Engineer: The target is the molecular chaperone Tir from Spirochaetota, possibly a single domain of it: MNVERIERYLLALAVTYEKVSEDVWIINDPDKGLNQIVLFVDESLLTVRTKVMNYPVTDDKKSLRLFRELLQLNRDLVHGAYAIEDDYIILMDTLELETMDREELQASLDAIGLGLAEHYDRLKQFLPGHEQEA

The starting binder is this nanobody: DVQLVESGGGVVQPGGSLRLSCVASGYTKNIYGNGWYRQAPGKEREKVAHINANGSTYYADSAKGRFTISRDESKNTVYLQMNSLRPEDTAAYYCRAILSPNLDVYWGQGTLVTVSS

Here is the predicted structure of the unmutated complex.
């Protein structure tokens, strides 16, 4: 079963996780740099995702600069992409469950967790109050 | 707090129809997905239908062609139209909401559906 295989992979990777529902897991493993990463099974796909920031659009110029930055960072990511969801910016990857192996899941988790950590200082300048710091 | 309240359950004869409603209260504009699950006595809870934020739907094999999930965002309500009901559809029906961005999961308390002659 695909659900059992996901948990076997998480255990083999020694990742600390909590199963929230039959199809939802939350990963919090600070020693590995994985914070609040959510896994969701939607039929044949596994979605790996994390919240980057709350960003309701209120300033077109600031938002244009942020969205350009996110698109540029997407070119640098080995796996996954930044995306807009409602008033949030998320970082997400999608894996095909039928062909996914443990190494692909690990690569996705690493890209999401470590990628965000590497990008955070560039992105935090777009939060309220940070743009005033030169 | 997010709360989900199901209604529309009841007793119906085989071949009959029921429409279940799930009204969400609290904060609902960040819906990632909604679903209907059911649990018969002594059995595990099973997925019946799911609708994503973009409107894509999924149905369990036991429900395909007979049940329809839909959402009315103006009323914060998710529906399950159940047609051609069978005795094996007898169960407590639960709605589920998943909220973005963290995919927090919420369940209703259930509404009972009994299909008997």
């Amino acid at each position: 079963m695909n659900v059992e295989r996901i948990e076997r992979y998480l255990l083999a990777l020694a990742v600390t996780y909590e199963k929230v529902s039959e199809d939802v897991w939350i990963i919090n493993d600070p020693d590995k740099g994985l914070n609040q990463i959510v896994l969701f099974v939607d039929e044949s796909l596994l979605t790996v995702r994390t919240k980057v920031m709350n960003y309701p659009v209120t300033d077109d110029k600031k938002s244009l600069r942020l969205f350009r930055e996110l698109l540029q960072l997407n070119r640098d990511l080995v796996h996954g992409a930044y995306a807009i969801e409602d008033d949030y910016i998320i970082l997400m990857d999608t894996l095909e469950l039928e062909t996914m192996d443990r190494e692909e899941l690990q690569a996705s988790l690493d890209a999401i967790g470590l990628g965000l950590a590497e990008h955070y200082d560039r992105l935090k300048q777009f939060l309220p109050g940070h743009e005033q710091e030169a | 707090d997010v709360q989900l309240v199901e209604s529309g359950g009841g007793v119906v004869q085989p071949g009959g129809s029921l429409r279940l409603s799930c009204v969400a209260s609290g904060y609902t504009k960040n819906i990632y997905g909604n679903g209907w699950y059911r649990q018969a006595p002594g059995k595990e809870r099973e997925k019946v239908a799911h609708i994503n934020a973009n409107g894509s739907t999924y149905y369990a094999d036991s429900a395909k062609g007979r049940f329809t999930i839909s959402r009315d965002e103006s009323k914060n309500t998710v529906y399950l139209q159940m047609n051609s009901l069978r005795p094996e559809d007898t169960a407590a029906y639960y709605c589920r909401a998943i909220l973005s961005p963290n995919l927090d999961v919420y369940w209703g308390q259930g509404t009972l559906v009994t299909v008997s002659s």

Where do they meet?

Analyst: All structures and binding effects here are computed predictions, not measurements. Numbering runs sequentially along each chain, without an antibody scheme. The nanobody covers target strands bearing hydrophobic Val20, Val24, Val38 and Phe40, along with Ser21, Asp42, Arg49, Lys51, Glu85 and Tyr88. Adjoining target loops carry acidic Glu22, Asp23, Glu43 and Asp86.

Engineer: The first mutant is Y58P, in CDR2, where the binder's tyrosine rests against target Glu43. What happens?

Analyst: Predicted binding is stronger, and the change is kept. Proline still lies against Glu43, while binder Tyr32 shifts its packing from target Arg49 to Glu85. Proline restricts the backbone and may steady a useful conformation, though the contacts alone don't explain the gain.

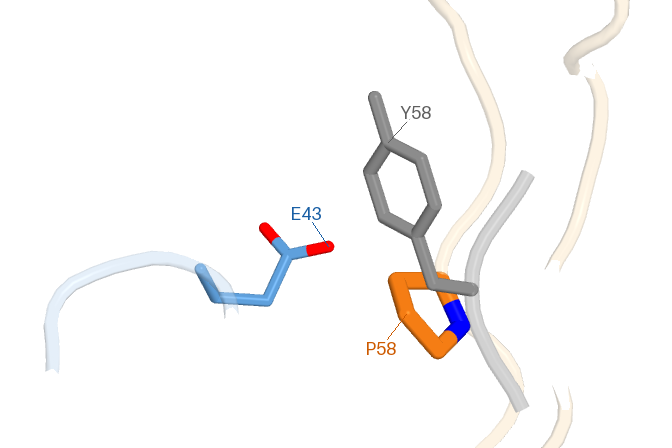
Y58P beside target Glu43, with the old side chain in gray, the new one in orange and target residues in blue. These views use one predicted model apiece and draw its polar contacts as dashes; the discussion ignores those that don't recur across predictions.

Engineer: Binder Gly33, in CDR1, has no consistent contact with the target. What does adding G33Q do?

Analyst: It strengthens predicted binding, making Y58P/G33Q the best design so far. The glutamine only grazes target Phe40 and Asp42. Meanwhile, binder Tyr37 loses a hydrogen bond to target Glu22, and binder Lys47 loses a salt bridge to target Asp23. The benefit may come from filling a little space or making the loop less flexible.

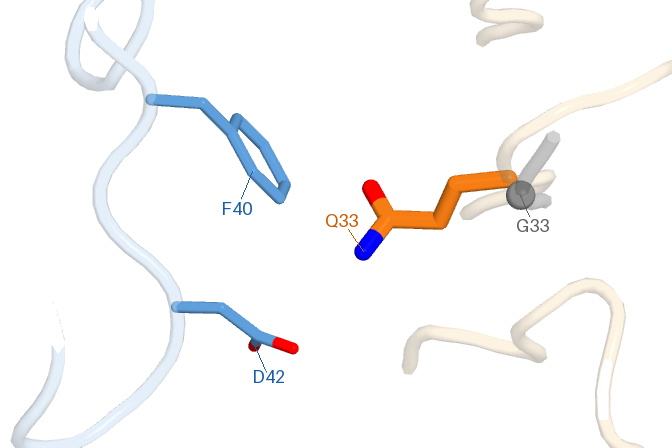
G33Q with target Phe40 and Asp42.

Engineer: In CDR3, Arg96 hydrogen-bonds to target Ser21 and forms a salt bridge with Asp23. How does R96Q fare?

Analyst: Predicted binding is much weaker, so arginine stays. Glutamine makes no lasting target contact, and binder Val105 comes away from target Val20. Binder Lys47 pairs with Asp23 again, but that doesn't compensate. Glutamine probably lacks both the reach and the charge needed here.

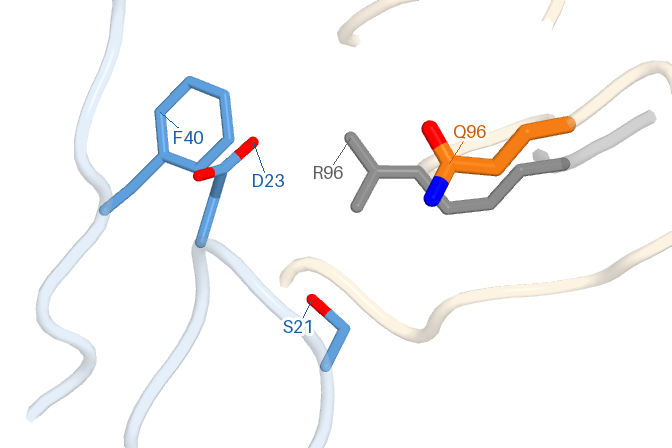
R96Q with target Ser21, Asp23 and Phe40.

Engineer: What about Q33D, replacing the binder glutamine that brushes target Phe40 and Asp42?

Analyst: This mutant is predicted to bind far more weakly and is dropped. The nanobody sits differently, with its Asp33 against target Val20. A negative charge near Asp42 could disfavor the earlier arrangement.

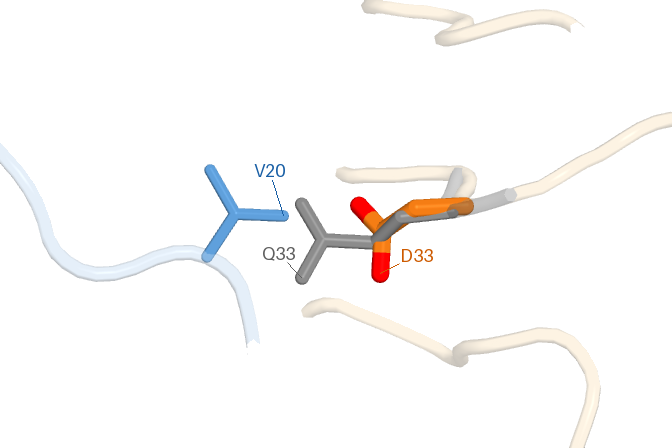
Q33D with target Val20, the two binders overlaid.

Engineer: CDR1's Tyr32 lies against target Phe40 and Glu85. What comes of Y32L?

Analyst: Much weaker predicted binding, so tyrosine is retained. The binder moves to another position, where leucine meets the target's Gly33, Leu114 and Ala117. Leucine is hydrophobic, but its branched shape may fit against Phe40 less well than a flat ring does.

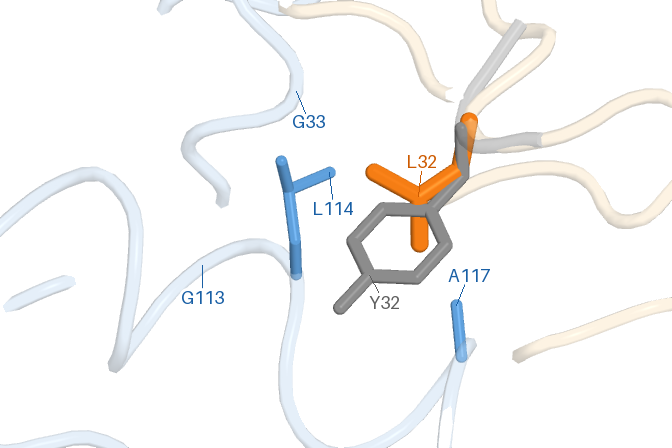
Y32L with target Gly33, Gly113, Leu114 and Ala117, the two binders overlaid.

Engineer: His50, in CDR2, makes only glancing contact with target Asp23 and Asp42. And H50R?

Analyst: Predicted binding is about the same, and the change isn't adopted. Arginine does form salt bridges with target Asp23 and Glu43. Their benefit may be offset by the cost of pulling charged groups out of water and immobilizing a long side chain.

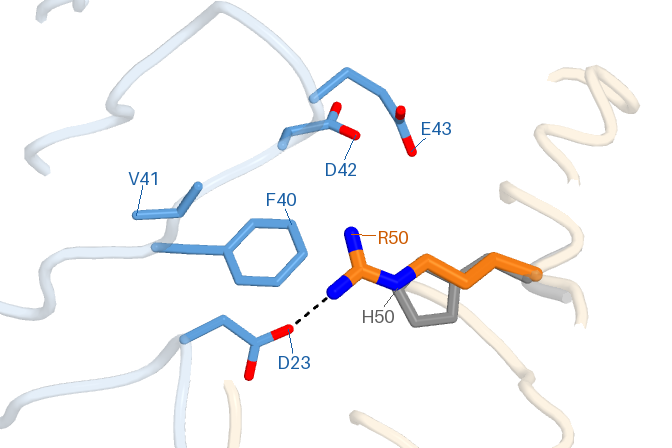
H50R among target Asp23, Phe40, Val41, Asp42 and Glu43.

Engineer: V105M changes the CDR3 valine nestled against target Val20, Ser21 and Val24. What is the result?

Analyst: Binding is predicted to be far weaker, and valine remains. The mutant can't be placed reliably on the target, so its contacts are unknown. Compact valine probably fits a space too tight for the longer methionine.

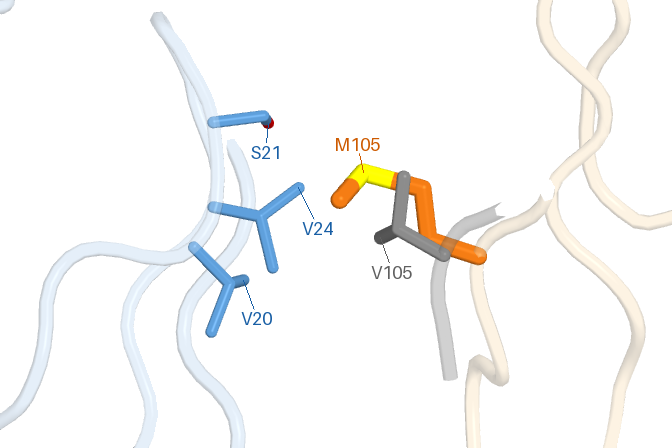
V105M with target Val20, Ser21 and Val24.

Engineer: CDR1's Asn30 touches target Asp86 and hydrogen-bonds to it. What does N30K do?

Analyst: It leaves predicted binding essentially unchanged, so asparagine stays. Lysine still touches Asp86, but the hydrogen bond goes and no salt bridge replaces it. That suggests this bond contributes little, and that neighboring opposite charges need not pair up.

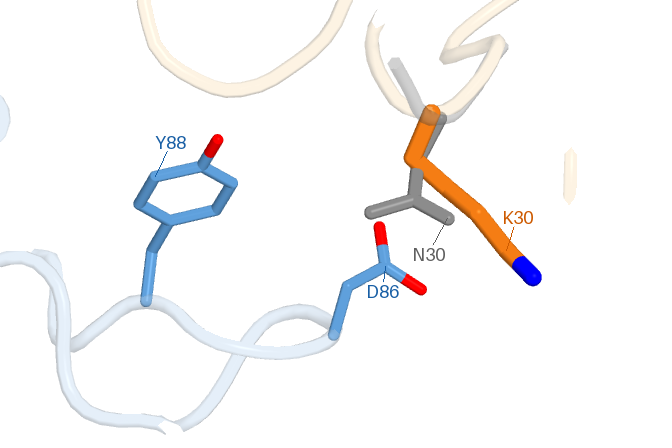
N30K with target Asp86 and Tyr88.

Engineer: Back at binder Gln33, with its light touch on target Phe40 and Asp42, how does Q33L compare?

Analyst: Predicted binding is much weaker than for the best design so far, which keeps glutamine. As with aspartate, the binder repositions and residue 33 lands on target Val20. Leucine is uncharged, so repulsion can't explain both results. Both replacements branch closer to the backbone than glutamine and may crowd a spot that accommodates glycine or a slimmer stalk.

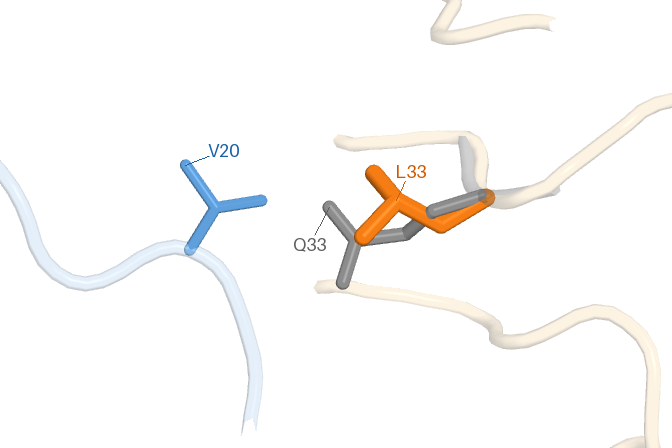
Q33L with target Val20, the two binders overlaid.

Engineer: Y32N puts an amide in place of the binder ring that contacts target Phe40 and Glu85. What follows?

Analyst: Predicted binding weakens sharply, and the change is discarded. No dependable bound arrangement emerges. Asparagine is probably too short and polar to cover Phe40.

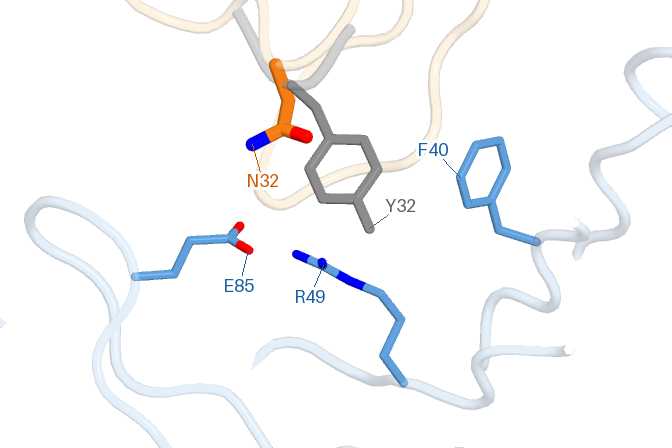
Y32N overlaid on the earlier design, with target Phe40, Arg49 and Glu85.

Engineer: And Y32S, at the same tyrosine beside target Phe40 and Glu85?

Analyst: Here too, predicted binding is far weaker, so tyrosine stays. The binder's placement is again uncertain. Serine has a hydroxyl, as tyrosine does, but apparently that can't substitute for the ring's reach and packing surface.

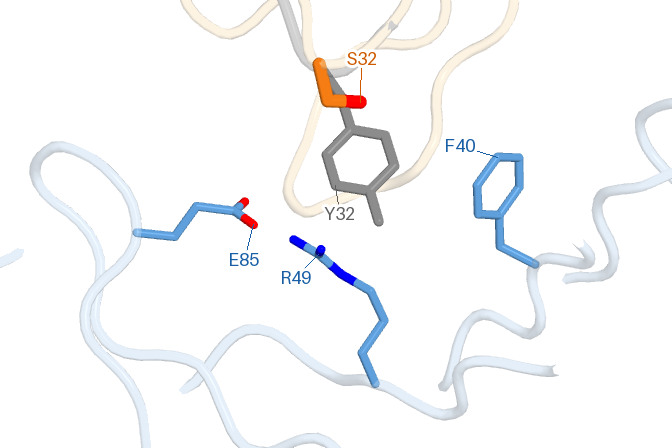
Y32S overlaid on the earlier design, with target Phe40, Arg49 and Glu85.

Engineer: R96N replaces the binder arginine that bonds to target Ser21 and Asp23. How does it come out?

Analyst: With much weaker predicted binding, so it is set aside. The prediction offers no trustworthy position for the binder. Since both neutral amides fare poorly here, a long, positively charged side chain reaching Asp23 looks important.

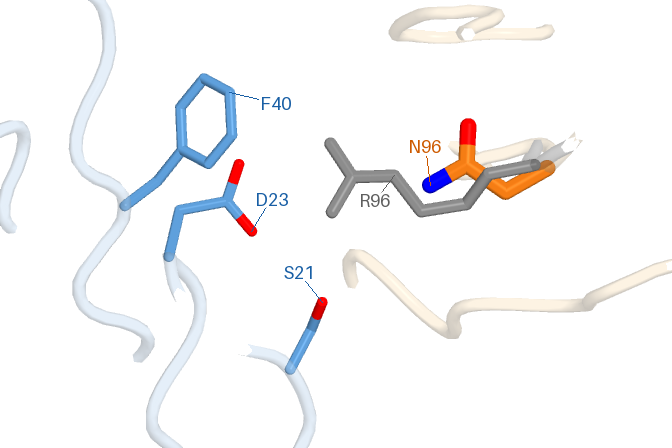
R96N overlaid on the earlier design, with target Ser21, Asp23 and Phe40.

Engineer: CDR3's Ile98 leans on target Phe40. What is the effect of I98V?

Analyst: Predicted binding hardly moves, and isoleucine is kept. Valine, one carbon smaller, has no persistent target contact, so this particular touch on Phe40 seems dispensable.

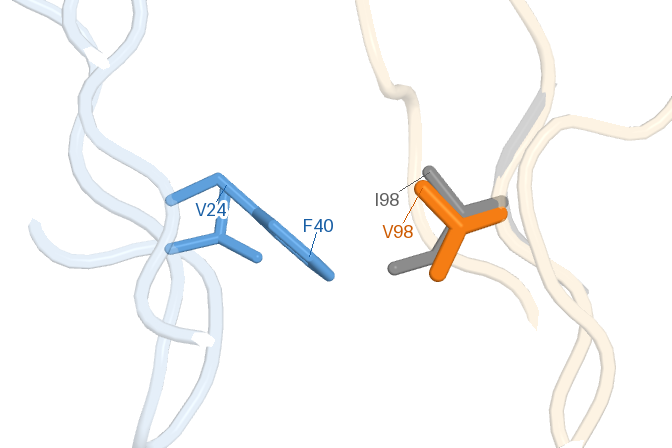
I98V with target Val24 and Phe40.

Engineer: What about Y32M, where the binder's tyrosine meets target Phe40 and Glu85?

Analyst: Predicted binding is comparable, and the best design so far keeps tyrosine. Methionine holds the Phe40 contact but not the one with Glu85. Its long, flexible, unbranched chain may cover Phe40 in a way that leucine, asparagine and serine cannot. An aromatic ring therefore doesn't appear essential.

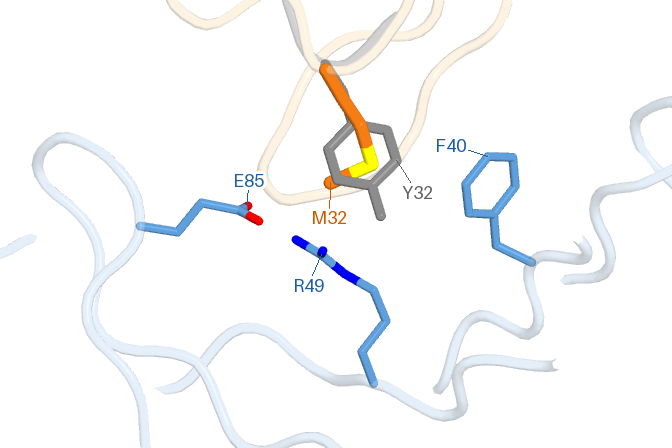
Y32M with target Phe40, Arg49 and Glu85.

Engineer: In the best design so far, CDR2's Asn52 just skims target Asp42. What happens with N52R?

Analyst: Predicted binding becomes stronger, and the change is carried forward. Arginine forms a salt bridge with Asp42. Its length and charge probably turn a marginal contact into a useful one at this acidic edge.

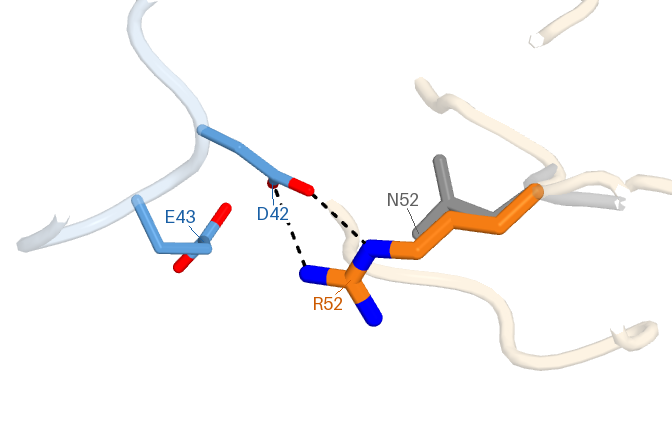
N52R with target Asp42 and Glu43.

Engineer: Which design is best overall?

Analyst: Y58P/G33Q/N52R, whose predicted binding is far stronger than the starting nanobody's and whose interface is modelled with confidence. Its sequence is: DVQLVESGGGVVQPGGSLRLSCVASGYTKNIYQNGWYRQAPGKEREKVAHIRANGSTPYADSAKGRFTISRDESKNTVYLQMNSLRPEDTAAYYCRAILSPNLDVYWGQGTLVTVSS

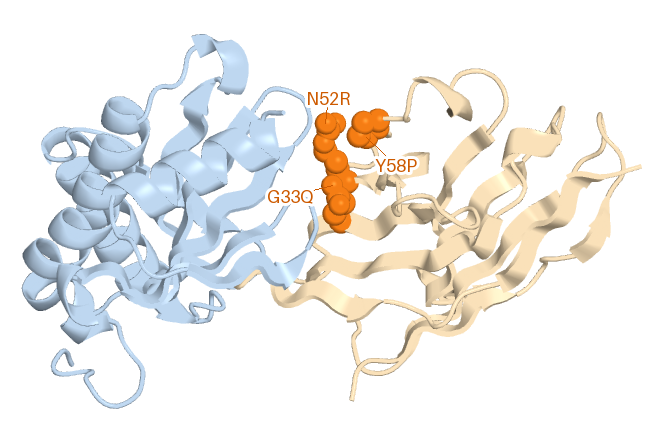
The whole final complex, with the target in pale blue, the binder in pale orange and the Y58P/G33Q/N52R side chains as orange spheres.

Engineer: So what does this target want from a binder?

Analyst: The predictions favor closely fitted packing on its hydrophobic strands. That means compact valine at binder position 105, against target Val20, Ser21 and Val24, and tyrosine or methionine at binder position 32, over target Phe40. Binder Leu103 also covers target Val38, Phe40 and Arg49, while binder Pro101 sits against target Lys51 and Tyr88 and makes a backbone hydrogen bond to Arg49, though no mutant tests either position.

Around that patch, they favor well-placed positive charge: binder Arg96 for target Asp23 and Ser21, and binder Arg52 for target Asp42. In the final model, framework Arg45 and Lys47 also pair with target Glu22 and Glu43, respectively. Extra positive charge at binder position 30 or 50 brings no predicted gain. Proline at 58 and glutamine at 33 are favored, possibly for shaping the binder itself.

The changes to avoid in the binder, by these predictions, are neutral amides at 96, methionine at 105, aspartate or leucine at 33, and leucine or small polar residues at 32.